Substitutions in a minibinder against a Streptomycetaceae phage tail protein

Target, a phage tail protein or one domain of it: MAAVIAMLEELRGLAPLTAEGAAARFSAQEWTPGGKPRHGVETSWDKGSIGAWIQTFTSGTVSVSFAVWIRDVDESGYFDDLEAVYEEGEQALADFLPAVEESPLAGHLIEAEPTEADRDEFITVKKWTLDARILTAGVIQQDTDLPVMVVVALEEPGAA

Starting binder: RRRRKRTEEELIDAYIDDIIDYKENGSLDGRLAPILLYYRGLLGLKTDEEVVDVFLKWYREMRR

Predicted structure:
């Protein structure tokens, strides 16, 4: 959690938020690169159990996302286990929020309403503006073959 | 949220265009990124490209 907050503070200080600038800040904060597109900057980064990625949209705008909690769902206990995993994810999200509120970020956050698309995508979601950018945090399961995750994302306005 | 768990074949088919786009054009889709993160851990691999190479191998085997 502290590593994510520290990175969000670094990213907030970038004007503009670029993929190259974000990658440089991950490297300076001693995150481990996990890969890059064939002709690009390092887009995947790891620190401890936390994974992060940098996405550039066709508009040129950038988002940076963190998977701060990841839990697989045991196939043999699928029916009952899924609700328990969702509850664990919601607890992990609830544990993350005070770290944000107690950080220097707090003075720059304004609560925002999740969109209908956000509510369709996330099991539980909270959204803010962070200065002129959008910060989203939520519990998500992208696909039935994939784990339940808590994802935190910072994105430029107009990103997908 | 209760859905049948896909086979690896079904998962790869669902994301094959994004997988190819990453490998050939250097484009990381936001839906693909968490998949690569998860499978790097599951397969004990170090990089996204290693995961993509595994996915492409599985995909080719599916088509034989």
């Amino acid at each position: 959690m502290a590593a994510v907050i520290a990175m969000l503070e670094e990213l907030r200080g970038l004007a503009p938020l670029t993929a190259e600038g974000a990658a440089a800040r991950f490297s300076a904060q001693e995150w481990t690169p996990g890969g890059k597109p064939r002709h690009g900057v390092e887009t995947s980064w790891d620190k401890g159990s936390i994974g992060a990625w940098i996405q550039t949209f066709t508009s040129g705008t950038v988002s940076v996302s963190f998977a701060v909690w990841i839990r697989d769902v045991d196939e043999s206990g699928y029916f009952d286990d899924l609700e328990a995993v969702y509850e664990e994810g919601e607890q992990a999200l609830a544990d993350f929020l005070p770290a944000v509120e107690e950080s220097p970020l707090a003075g720059h956050l304004i609560e925002a309403e999740p969109t209908e698309a956000d509510r369709d995508e996330f099991i539980t979601v909270k959204k803010w503006t962070l200065d002129a950018r959008i910060l989203t945090a939520g519990v998500i399961q992208q696909d039935t073959d994939l784990p339940v995750m808590v994802v935190v994302a910072l994105e430029e306005p107009g990103a997908a | 949220r209760r859905r049948r768990k896909r086979t690896e074949e079904e998962l790869i088919d669902a994301y094959i265009d994004d997988i190819i786009d990453y490998k050939e054009n250097g484009s990381l889709d936001g839906r693909l990124a968490p998949i690569l993160l998860y499978y790097r851990g599951l397969l004990g691999l170090k990089t996204d490209e290693e995961v993509v190479d595994v996915f492409l191998k599985w995909y080719r085997e599916m088509r034989r």

All structures and outcomes here come from computer prediction, and none is measured in a laboratory.

1. What happens when the binder's Asp48, in helix 3, changes to Lys? Prediction: Binding is far weaker. Asp48 hydrogen-bonds to target Ser44 and pairs backbone to backbone with target Gly34, whereas the variant cannot be placed reliably on the target. A long, positive side chain probably cannot replace the short hydrogen-bond acceptor. The parent sequence, meaning the best design so far, stays unchanged.

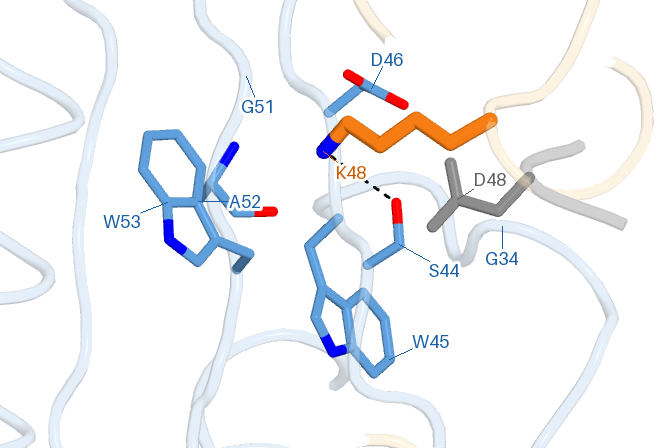
Asp48 to Lys near target Gly34, Ser44 and Asp46, with the old side chain gray, the new one orange and target residues blue. These views use one predicted model apiece and draw its polar contacts as dashes; the text follows the consensus of the predictions, so the two can differ.

2. How does the binder fare with Leu37 to Lys, in helix 2? Prediction: Affinity is lower, and Leu37 stays. Leucine rests against Gly51 and Ile70 on the target's strands, a nonpolar patch that likely suits a charge poorly. The variant's binding position is uncertain.

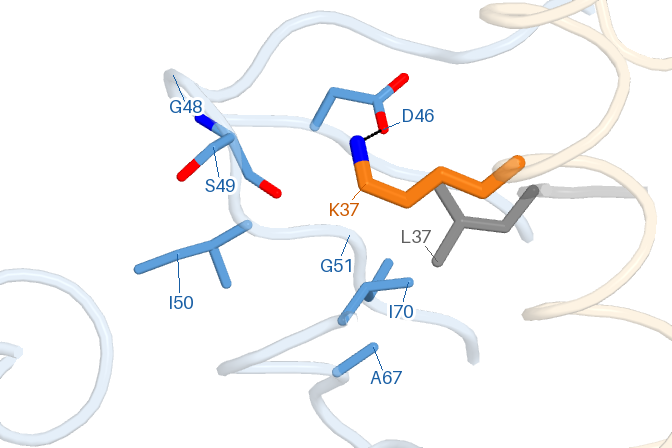
Leu37 to Lys near target Gly51 and Ile70.

3. What does Gly30 to Val do in the binder's helix 2? Prediction: The substitution is harmful and is dropped. The Gly30 backbone hydrogen-bonds to target Gln55, but no dependable arrangement emerges with valine. A branched, nonpolar group may fit badly beside this polar partner.

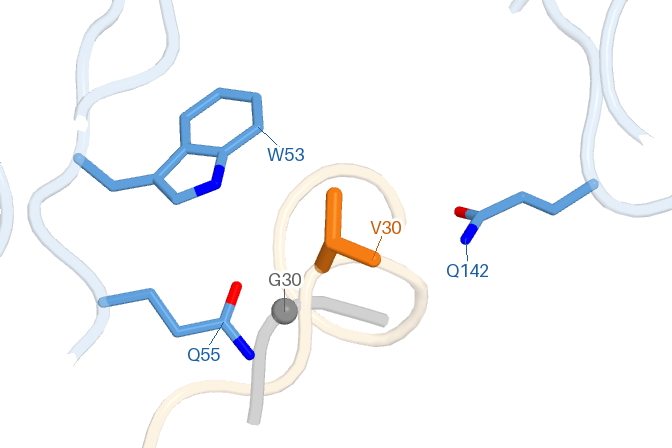
Gly30 to Val near target Trp53, Gln55 and Gln142.

4. What follows from Leu42 to Lys, further along the binder's helix 2? Prediction: Binding is stronger, and Lys42 joins the parent sequence. Neither residue touches the target consistently. Elsewhere, binder Leu28 gains contact with target Thr43, while binder Arg2, Arg3 and Tyr15 lose their respective contacts with target Tyr78, Thr144 and Asp143. These shifts do not clearly explain the gain.

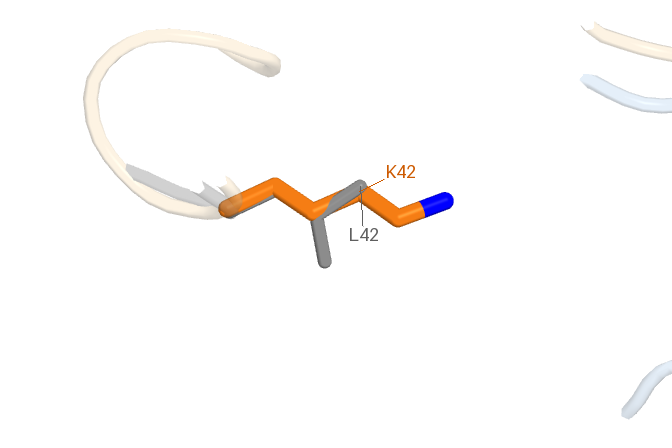
Leu42 to Lys, with no target residue close enough to be drawn.

5. Does Arg31 to Lys, in the binder's helix 2, change anything? Prediction: The variant is a poorer binder, so Arg31 remains. Both residues make a backbone hydrogen bond to target Gln142, and the variant even adds a salt bridge from binder Lys5 to target Glu75. The contacts leave the decline unexplained.

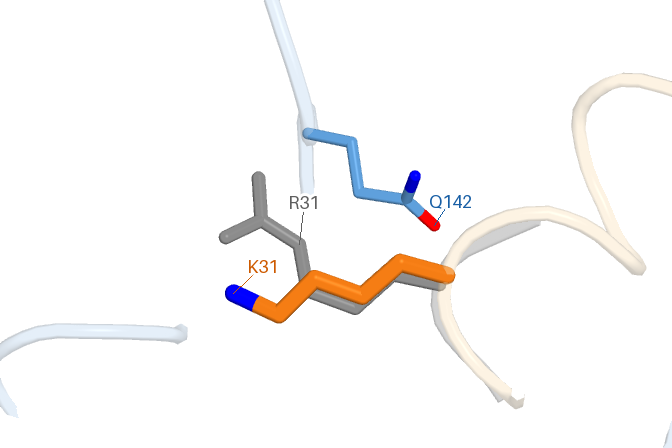
Arg31 to Lys beside target Gln142.

6. What if the binder's Gly30 becomes Asn? Prediction: Affinity is about the same, and the parent sequence keeps glycine. Asparagine preserves the backbone bond to target Gln55 and adds hydrogen bonds to that residue and target Trp53. Their benefit may be offset by the cost of taking a polar amide out of water.

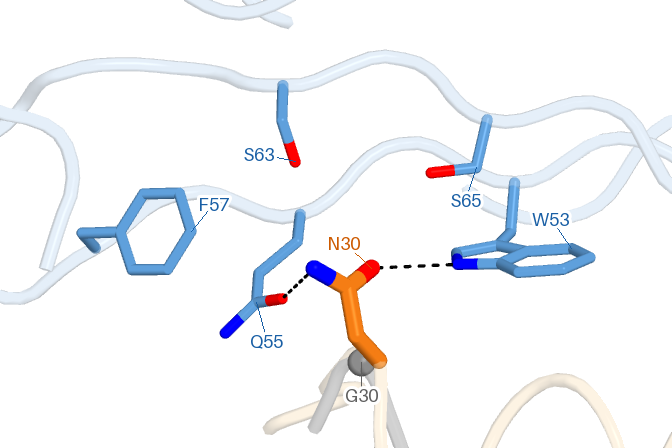
Gly30 to Asn near target Trp53, Gln55 and Ser65.

7. What is the effect of Gly41 to Arg in the binder's helix 2? Prediction: The substitution is harmless but brings no gain, and is not kept. Glycine has no lasting contact, while arginine forms a salt bridge with target Asp46 and a hydrogen bond to the backbone of target Ser49. Binder Arg40 already pairs with Asp46 in the starting design, so another positive charge may add little.

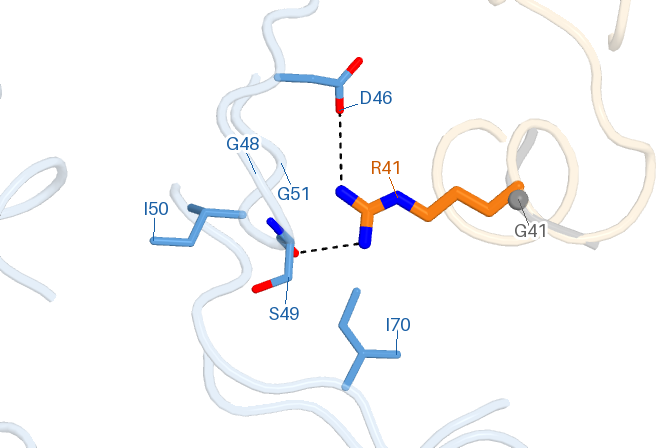
Gly41 to Arg near target Asp46 and Ser49.

8. How does Gly30 to Ala affect the binder? Prediction: Binding is weaker, and the variant is set aside. The backbone bond to target Gln55 disappears, and alanine only grazes target Trp53, Gln55 and Gln142. Like valine, it may take up room without offering the compensating hydrogen bonds that asparagine can make.

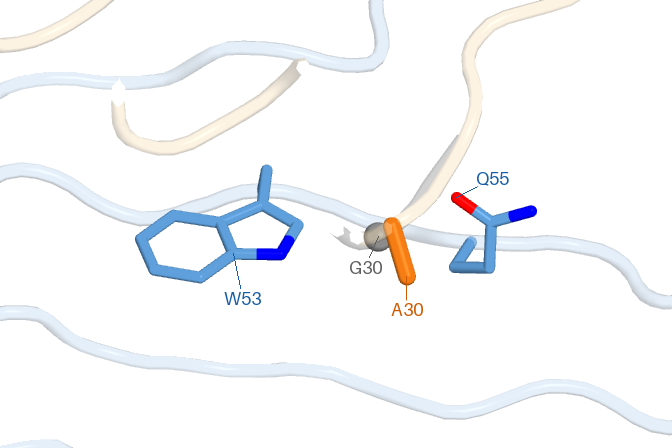
Gly30 to Ala near target Trp53 and Gln55.

9. What comes of Pro34 to Tyr, in the binder's helix 2? Prediction: Affinity is much lower, so the substitution is discarded. Proline sits against Trp53 and Met149 on the target's strands. Tyrosine keeps Met149 but trades Trp53 for target Gln142, and binder Gly30 loses its bond to target Gln55. The large ring is probably too bulky for the helix to sit as before.

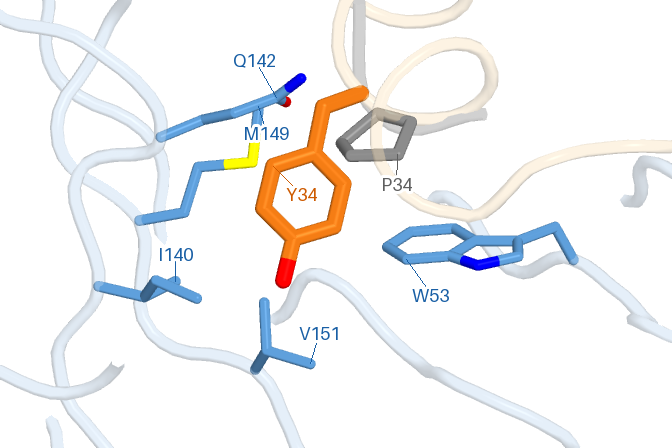
Pro34 to Tyr near target Trp53, Gln142 and Met149.

10. And what comes of the binder's Pro34 changing to Ser? Prediction: This variant is a better binder and becomes the parent sequence. Serine touches target Gln142 instead of Trp53 and Met149. Binder Leu11 shifts from target Leu146 to Asp145, and binder Tyr15 regains its hydrogen bond to target Asp143. The backbone bonds from binder Gly30 and Arg31 to the target are lost, so losing the Gly30 bond cannot alone explain the tyrosine result. A small residue may let the binder settle more favorably against the target's loop.

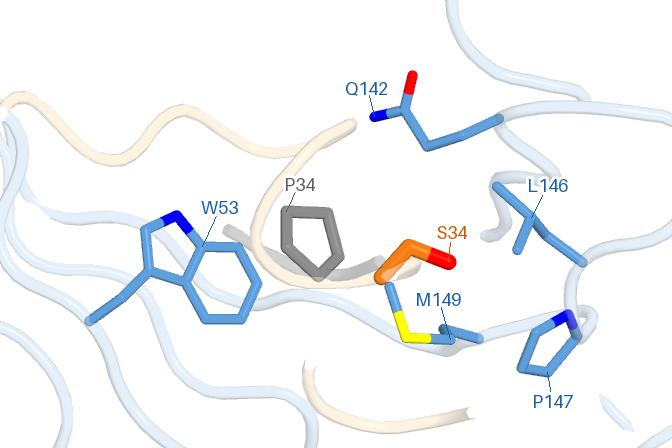
Pro34 to Ser near target Trp53, Gln142 and Met149.

11. What does Asp29 to Glu do in the loop before the binder's helix 2? Prediction: It is harmful, and Asp29 is retained. Either residue only brushes target Trp53 and Gln55, so the contacts offer no explanation. The shorter aspartate may better support the start of the helix.

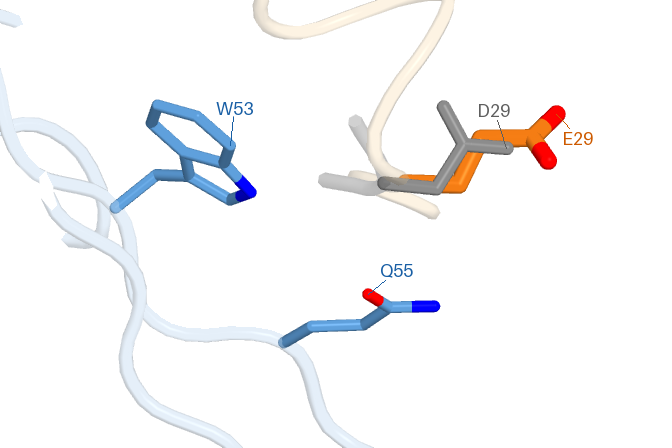
Asp29 to Glu near target Trp53 and Gln55.

12. Does Arg6 to Lys matter in the binder's N-terminal loop? Prediction: Binding is essentially unchanged, and Arg6 stays. Arginine forms salt bridges with target Asp143 and Asp145, while lysine pairs only with Asp145. Either positive side chain appears adequate for this acidic loop.

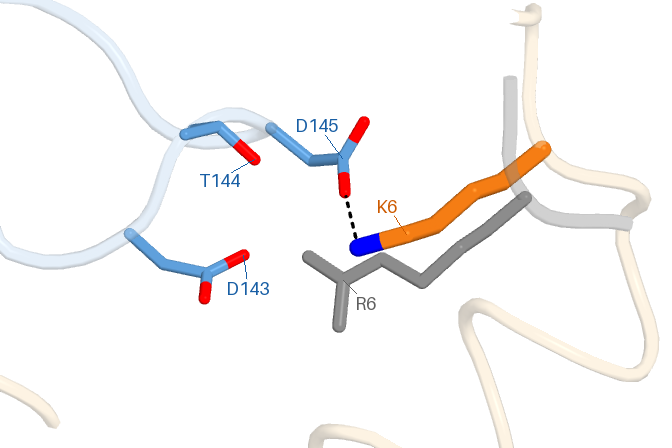
Arg6 to Lys near target Asp143 and Asp145.

13. What does Gly30 to Asn do now that the binder carries Ser34? Prediction: Affinity is higher, and Asn30 enters the parent sequence. Glycine here makes only glancing contact with target Trp53, Gln55 and Gln142. Asparagine hydrogen-bonds to Glu121, in a target helix, and lies against target Ile140, although binder Tyr22 loses contact with target Pro37. The same substitution is neutral alongside Pro34, which suggests that Ser34 brings the amide within reach of more useful partners.

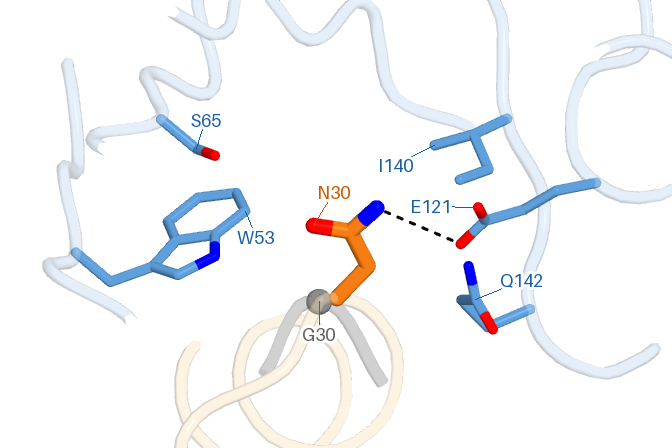
Gly30 to Asn near target Glu121 and Ile140.

14. How does the binder's Arg31 to Lys fare alongside Asn30 and Ser34? Prediction: Binding is weaker, and arginine is kept. Both side chains lie against target Gln142, and the variant adds contacts elsewhere, including a hydrogen bond from binder Ser27 to the backbone of target Thr56. Arginine's broad, flat tip may suit the site better, though the contacts do not establish this.

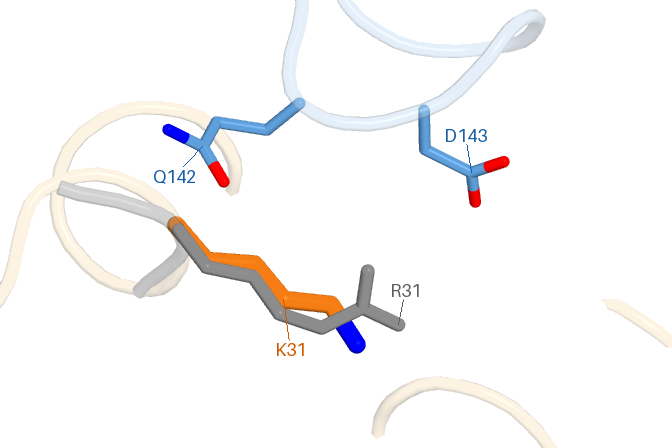
Arg31 to Lys near target Gln142 and Asp143.

15. What happens with Arg40 to Lys in the binder's helix 2? Prediction: Affinity holds about level, and the parent sequence is unchanged. The salt bridge to target Asp46 gives way to faint contact with target Gly34, Ser44 and Asp46. That bridge seems dispensable, at least while a positive charge remains nearby.

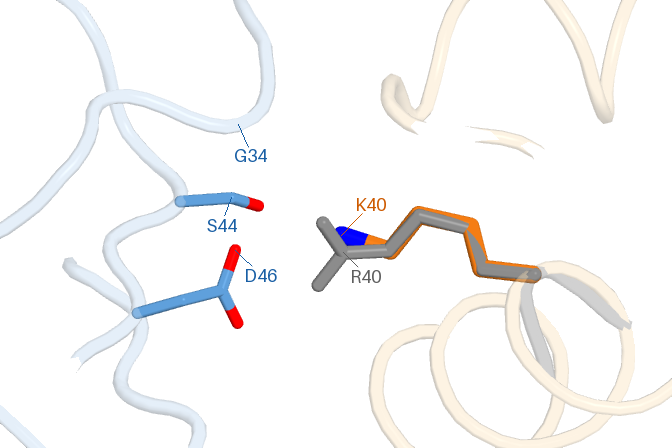
Arg40 to Lys near target Gly34, Ser44 and Asp46.

16. What is the effect of Arg63 to Asn, in the binder's helix 3? Prediction: The substitution is neutral and is not adopted. Neither residue engages the target in a lasting way. Contacts gained from binder Arg6 to target Asp145 and from binder Tyr22 to target Pro37 bring no evident benefit.

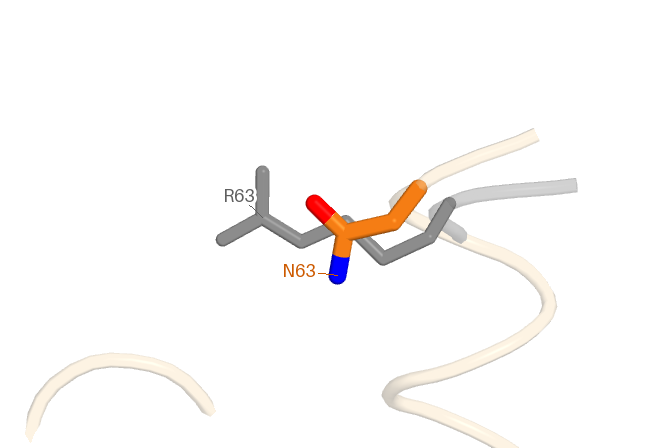
Arg63 to Asn, with no target residue near enough to be drawn.

The best design overall carries Leu42 to Lys, Pro34 to Ser and Gly30 to Asn. It is a far better predicted binder than the starting sequence, and its interface is modelled with confidence.

Final binder: RRRRKRTEEELIDAYIDDIIDYKENGSLDNRLASILLYYRGKLGLKTDEEVVDVFLKWYREMRR

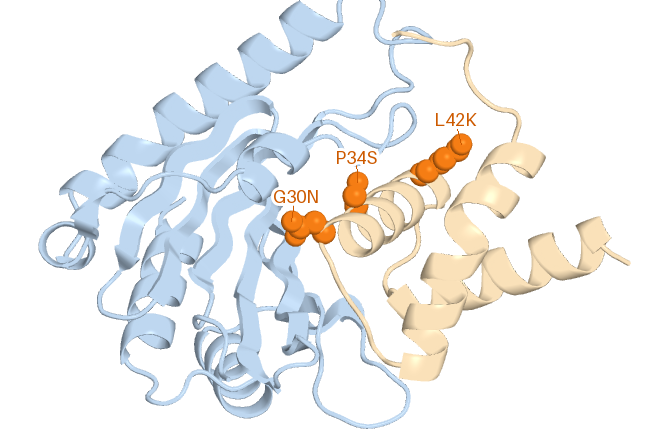
The whole final complex, with the target pale blue, the binder pale orange and the side chains that differ from the start shown as orange spheres.

What does this target want from a binder? The predictions favor a short hydrogen-bond acceptor, Asp48, beside target Gly34 and Ser44, and a nonpolar side chain, Leu37, against the target's strands. In the final model, binder Leu28, Ala33 and Leu37 all meet target Trp53. A small serine at binder position 34 is favored, together with Asn30 reaching target Glu121 and Arg31 lying against target Gln142. Asp29 is preferred to glutamate, and Lys42 to leucine, without a clear reason in the contacts.

On the target's loop from Asp143 to Pro147, binder Arg6 supplies positive charge, Tyr15 supplies a hydrogen bond, and Leu11, Ile35 and Tyr38 provide packing, though only position 6 among these is tested by substitution. Lysine is tolerated at binder positions 6 and 40, and an added salt bridge from position 41 brings no predicted gain. The predictions argue most strongly against lysine at binder position 48 and a bulky ring at 34, and also against lysine at 31 or 37 and, at least alongside Pro34, alanine or valine at 30.